Nanobody variants against a bacterial SnoaL-like protein

We begin with a nanobody that sits against a bacterial SnoaL-like domain-containing protein, chiefly by way of its CDR1 and CDR2 loops. The structures and effects we discuss all come from comparing computed models, and none is measured.

Here is the target: MKKLLICTAVSASMALSGCQTASAEAGRNQTVAQAAVQTQVERNKANALAFYEMAFNRHKVQEATEKYVGEPYLQHNPDVADGGQAFIDAFVPFLNKHPKSKAEIKRVMADGDLVMLHVHSTMDEKDRGEAVVDIFRFDENGKIVEHWDVIQQVPEKTASGRSMF

And here is the starting nanobody: EVQLVESGGGVVQPGGSLRLSCAASGFTSVSGSMYWYRQAAGIERELIARINMFGTQEYVDSVKGRFTISRDNSENTMYLQMNSLRAEDTGLYYCAKRNTRPTAGGYRYIWGQGTLVTVSS

Numbering runs sequentially along each chain, with no antibody scheme. In the binder's CDR1, Phe27 lies against target Gln153 and Pro155, and the Thr28 backbone hydrogen-bonds to Gln153. Binder Ser29, Val30 and Ser31 surround target Glu130 with hydrogen bonds. In CDR2, Asn52 meets target Asp79, Met53 leans on target Phe94, and Phe54 settles among target Asp79, Val80, Ala90, Phe91 and Phe94. From the framework, Asn73 reaches target Met123. Each variant is made by editing the best nanobody so far, the incumbent, and is judged against it.

1. We start with R101N, in CDR3, where the arginine only grazes target Gln152. The edit is predicted to be advantageous, and this variant becomes the incumbent. Asn101 has no lasting contact with the target, and binder Asn73 leaves target Met123, so the contacts do not explain the gain.

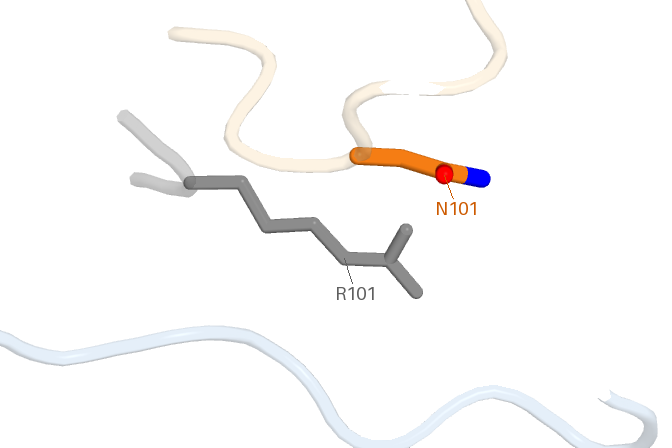
R101N, with the old binder laid onto the new pose, the old side chain gray and the new one orange; target residues are blue in close-ups, but none is near enough to draw here. Throughout, dashed lines are the polar contacts of just the one model drawn; the discussion ignores those that don't recur across predictions.

2. Next door, T100R replaces a threonine that brushes target Gln152 and Gln153. This is predicted to be damaging, and we keep the incumbent. The variant cannot be placed on the target with confidence, leaving us no new contacts to interpret and no clear cause.

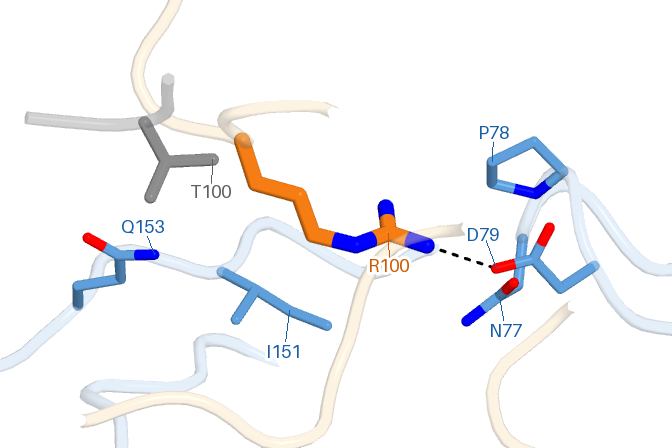
T100R, shown with target Asn77, Pro78, Asp79, Ile151 and Gln153.

3. In CDR2, G55E puts a glutamate in place of a glycine that has no steady partner on the target. The prediction is that this is severely damaging, so the incumbent stands. No reliable pose emerges. A side chain where there was none may be hard to accommodate among the loop's present neighbours, though that is only an inference.

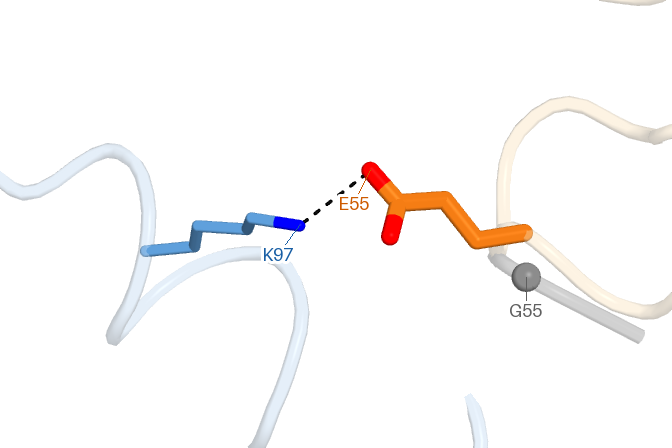
G55E, shown with target Lys97.

4. Now G55E is paired with P102L. Gly55 has no regular contact, while Pro102, in CDR3, rests against target Gln152. Together they are predicted to be severely damaging, and neither is kept. Again the pose is uncertain. The leucine evidently fails to rescue G55E, but we cannot tell what it would do alone.

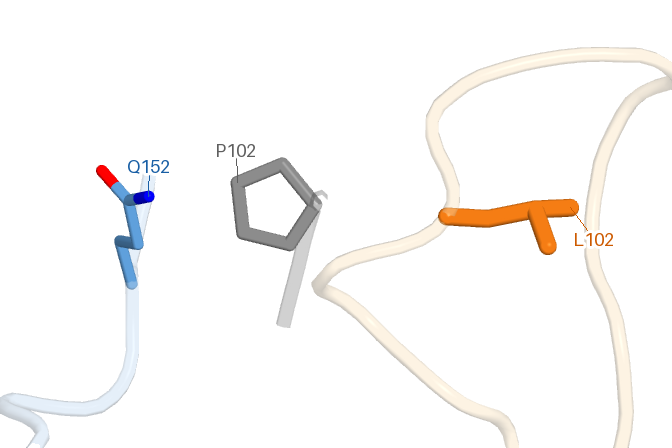
P102L beside target Gln152, with the variant laid onto the earlier design's pose.

5. Consider S31F with N52H. Binder Ser31 hydrogen-bonds to target Glu130 through both backbone and side chain and touches Ile151, while binder Asn52 lies against target Asp79. This variant is predicted to be strongly damaging and is set aside. It has no trustworthy pose. Phenylalanine removes a hydroxyl suited to a carboxylate and adds considerable bulk, a plausible cause, although the histidine may share the blame.

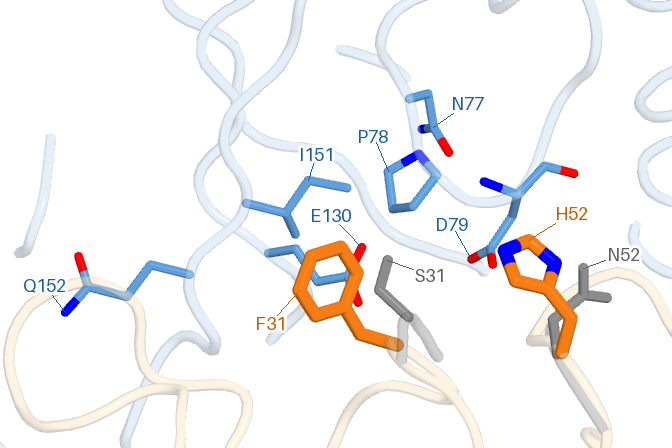
S31F and N52H, with the variant laid onto the earlier design's pose, near target residues including Asp79, Glu130 and Ile151.

6. Here G55E comes with Q57A, at two CDR2 positions that make no consistent target contact. The pair is predicted to be advantageous, and both edits enter the incumbent. Glu55 now lies against target Lys97 and forms a salt bridge with it, while Ala57 has no partner. Only Q57A separates this variant from variant 3, so the glutamate's effect appears to depend on its surroundings. Perhaps the smaller alanine lets the loop present the acid to the lysine.

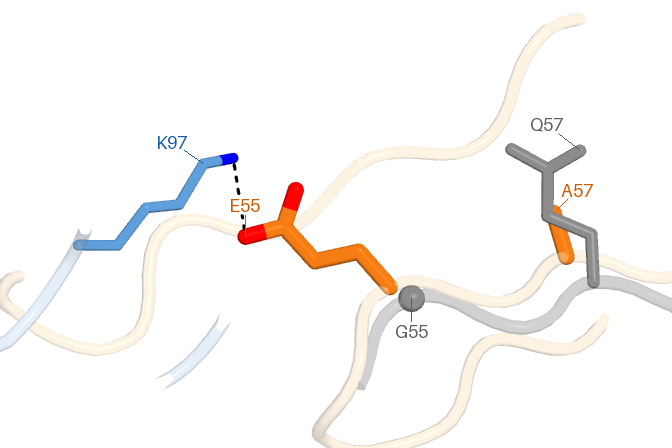
G55E and Q57A, shown with target Lys97.

7. Back in CDR3, Y107D exchanges a tyrosine with no stable target contact for a small acid. It is predicted to be advantageous, and we carry it forward. Asp107 finds no partner either. An effect on loop shape or overall charge is possible, but the contacts offer no explanation.

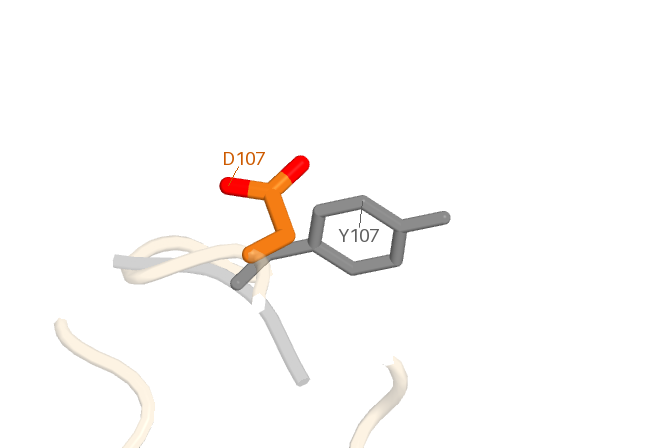
Y107D, with no target residue near enough to draw.

8. T28V swaps a hydroxyl for a methyl in CDR1, where the incumbent's threonine now rests on target Arg128. The edit is predicted to be tolerated, with essentially no change, so the incumbent stays. Val28 just reaches target Gln153, while binder Phe27 gains contact with Arg128 and a backbone hydrogen bond to Gln153. The loop seems to redistribute its contacts without net benefit.

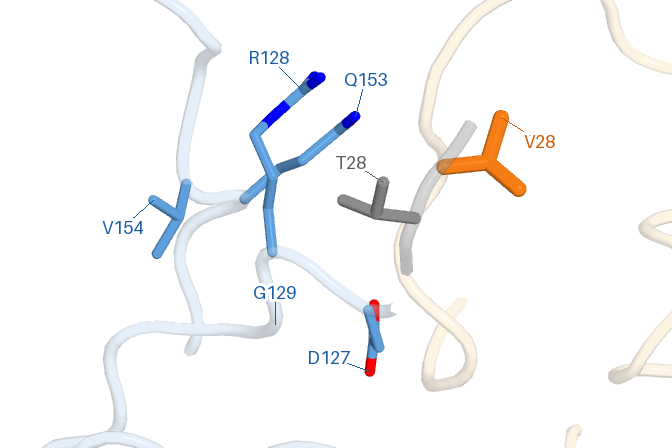
T28V, shown with target Asp127, Arg128, Gly129, Gln153 and Val154.

9. We turn to M34W in CDR1 together with R98D in CDR3. Neither original residue steadily touches the target. The combination is predicted to be advantageous and becomes the incumbent. The new residues also lack target partners, but binder Phe27 picks up contact with target Arg128 and a backbone hydrogen bond to Gln153. The edits may act indirectly on how the loops sit, and we cannot credit either alone. Those same Phe27 contacts appear in variant 8 without a gain, so they are probably not the whole story.

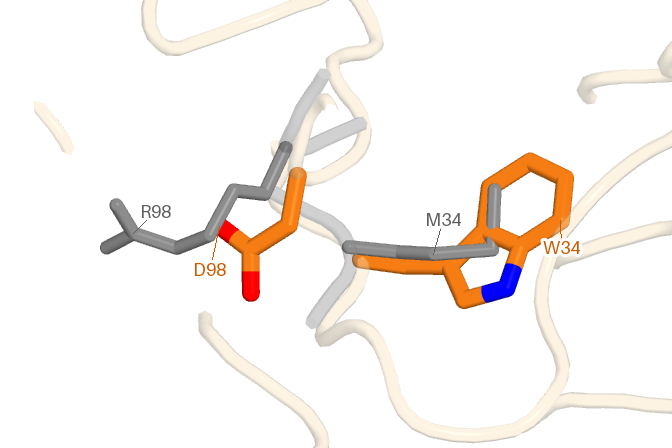
M34W and R98D, with no target residue within drawing distance.

10. S29R replaces a CDR1 serine that sits against target Glu130 and hydrogen-bonds to it. The change is predicted to be damaging, and the serine stays. Arg29 touches target Glu130 and Ile151, but the hydrogen bond is gone and no salt bridge takes its place. Opposite charges need suitable geometry, and arginine is probably too long to engage this carboxylate from so close.

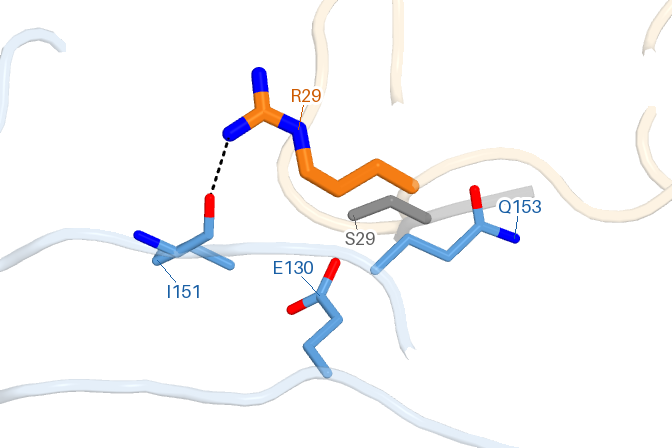
S29R, shown with target Glu130, Ile151 and Gln153.

11. T100R returns on the present incumbent, whose threonine lightly touches target Ile151, Gln152 and Gln153. This time it is predicted to be tolerated, about level with the incumbent, and is not adopted. Arg100 lies along Ile151 and Gln153, and its backbone hydrogen-bonds to the backbone of Gln153. Added contacts therefore need not improve a design. The contrast with variant 2 suggests that the intervening edits change what this position can accept.

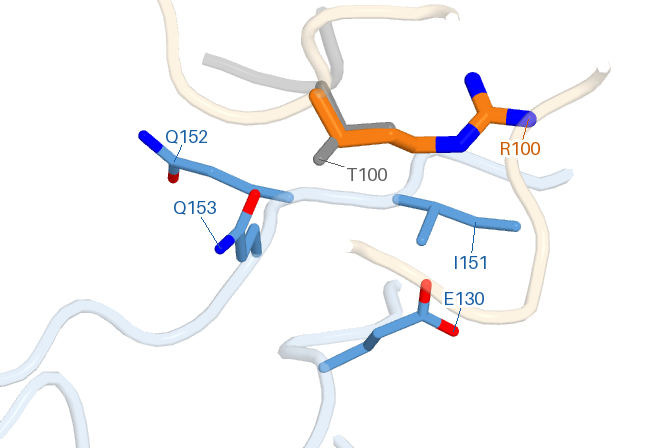
T100R, shown with target Glu130, Ile151, Gln152 and Gln153.

12. In CDR2 we now have M53R with E55G. Binder Met53 leans on target Phe94, and Glu55 makes the salt bridge to target Lys97. This pair is predicted to be damaging, leaving the incumbent in place. Arg53 still meets Phe94, but Gly55 loses hold of Lys97. Losing the charge pair is a likely cost, as is bringing a charge to a hydrophobic surface, and this variant cannot separate the two.

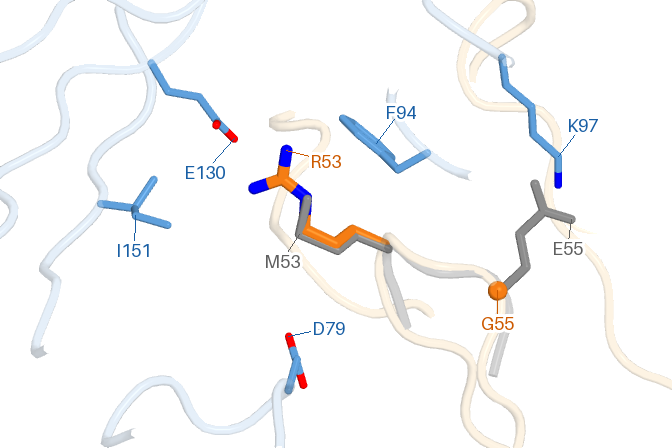
M53R and E55G, shown with target residues including Phe94 and Lys97.

13. F27Y and F54Y each add a hydroxyl to a binder ring. Phe27 contacts target Arg128, Gly129 and Gln153, with a backbone hydrogen bond to the last, and Phe54 sits among target Asp79, Val80, Ala90, Phe91 and Phe94. The result is predicted to be severely damaging, and both phenylalanines remain. Tyr27 hydrogen-bonds to target Asp127 and the Gly129 backbone, and still touches Arg128 and Gln153, though without the old backbone bond. Tyr54 keeps the same neighbours but gains no hydrogen bond to them. An unsatisfied hydroxyl in that largely nonpolar patch could be costly, although either edit might contribute.

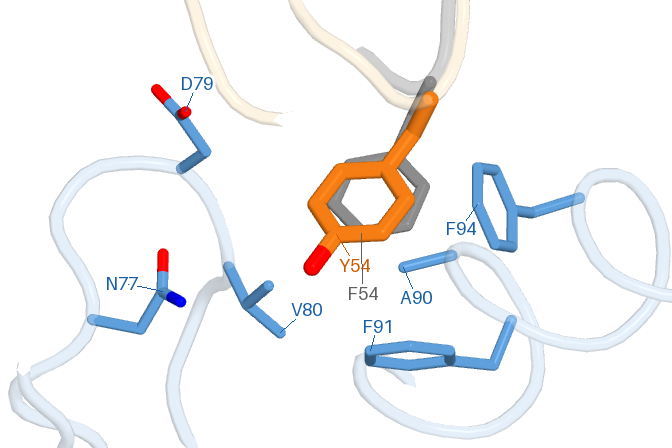
F54Y, shown with target Asn77, Asp79, Val80, Ala90, Phe91 and Phe94.

14. S29G removes the serine side chain that touches and hydrogen-bonds to target Glu130. It is predicted to be tolerated, making no real difference, and the incumbent is unchanged. The Gly29 backbone bonds to target Asp127, while binder Phe27 loses its backbone bond to Gln153. Taken with S29R, this suggests that small size matters more here than the particular bond to Glu130.

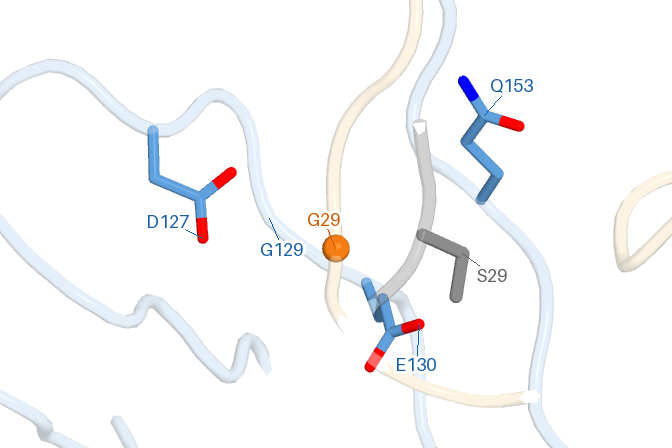
S29G, shown with target Asp127, Gly129, Glu130 and Gln153.

15. Now F27Y is combined with N101D. Phe27 lies against target Arg128, Gly129 and Gln153, and Asn101 by now skims target Gln152 and Gln153. The variant is predicted to be tolerated but no better, so we keep neither edit. Tyr27 again bonds to target Asp127 and the Gly129 backbone, and Asp101 grazes Gln153 and Pro155. Binder Pro102 and Thr103 gain contact with Pro155, whereas Val30 loses its backbone bond to target Glu130 and Glu55 its close packing against Lys97. These shifts may cancel. The comparison points toward F54Y as the trouble in variant 13, although neither tyrosine is tested alone.

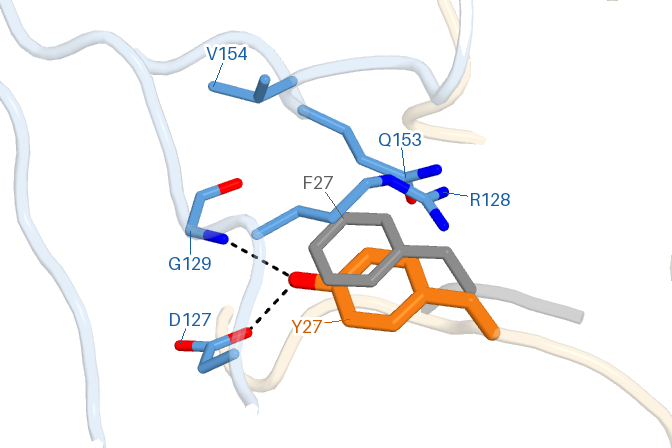
F27Y, shown with target Asp127, Arg128, Gly129, Gln153 and Val154.

16. G106D places an acid at a CDR3 glycine with no persistent target contact. This is predicted to be tolerated, an even trade that leaves the incumbent as it is. Asp106 has no partner, and binder Phe27 loses its backbone bond to target Gln153. As in variant 14, that bond appears dispensable.

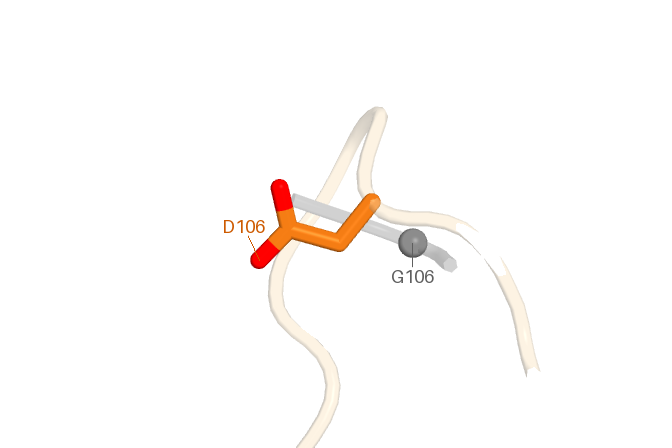
G106D, with the old binder laid onto the new pose and no target residue close enough to draw.

17. M53N puts asparagine in place of the CDR2 methionine that rests on target Phe94. It is predicted to be severely damaging, and the methionine stays. Asn53 scarcely reaches Phe94. In CDR1, Phe27 loses its backbone bond to target Gln153, and Ser29 no longer fits closely against Glu130. A short polar side chain probably cannot cover the aromatic ring as methionine does. The longer arginine of variant 12, which keeps that contact in a less damaging variant, fits this reading.

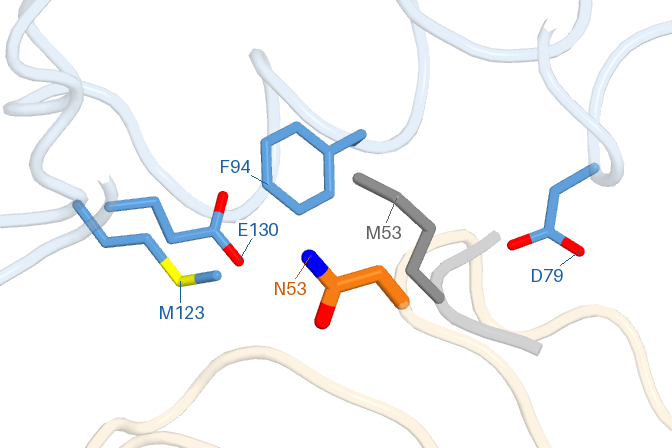
M53N, shown with target Asp79, Phe94, Met123 and Glu130.

The best design overall is therefore variant 9, carrying R101N, G55E, Q57A, Y107D, M34W and R98D. It is predicted to be far better than the start, with moderate confidence in the modelled interface.

Its sequence is: EVQLVESGGGVVQPGGSLRLSCAASGFTSVSGSWYWYRQAAGIERELIARINMFETAEYVDSVKGRFTISRDNSENTMYLQMNSLRAEDTGLYYCAKDNTNPTAGGDRYIWGQGTLVTVSS

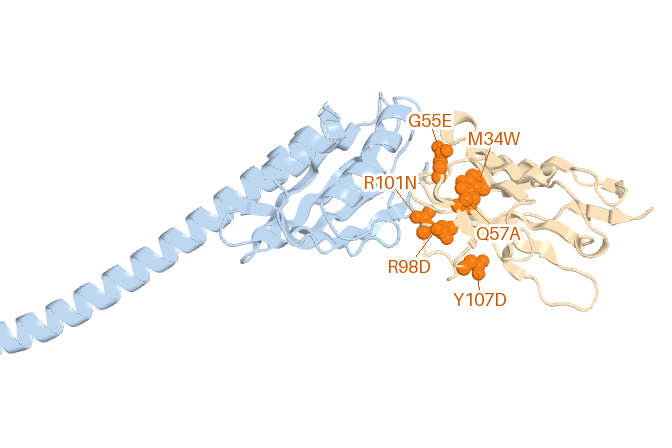
The whole final complex, with the target pale blue, the binder pale orange and the side chains that differ from the start as orange spheres.

So what does this target want from a binder? The predictions favor hydrophobic cover for the patch around target Phe91 and Phe94, with phenylalanine at binder position 54, a long nonpolar side chain such as methionine at 53, and Val30 alongside. At target Glu130, they favor small residues at binder positions 29 and 31, with hydrogen bonds from Ser31 and the CDR1 backbone. An aromatic ring at position 27 spans target Arg128 and Gln153. Around these contacts, the final model pairs binder Arg50 with target Asp79 and binder Glu55 with target Lys97 in salt bridges, while framework Asn73 hydrogen-bonds to target His98. The glutamate at 55 is favored only in the company of Ala57.

The predictions argue against a short polar residue at 53 and arginine at 29 and, less certainly because the edits come in pairs, against a hydroxyl on the ring at 54 or added bulk at 31 and 52. Every retained step makes the binder more negative, often at positions with no steady target contact, yet the variants with further acids at 101 and 106 bring no gain. What the models favor, then, is keeping the hydrophobic contacts and the close fit at Glu130, and judging each change of charge in the context of the loops around it.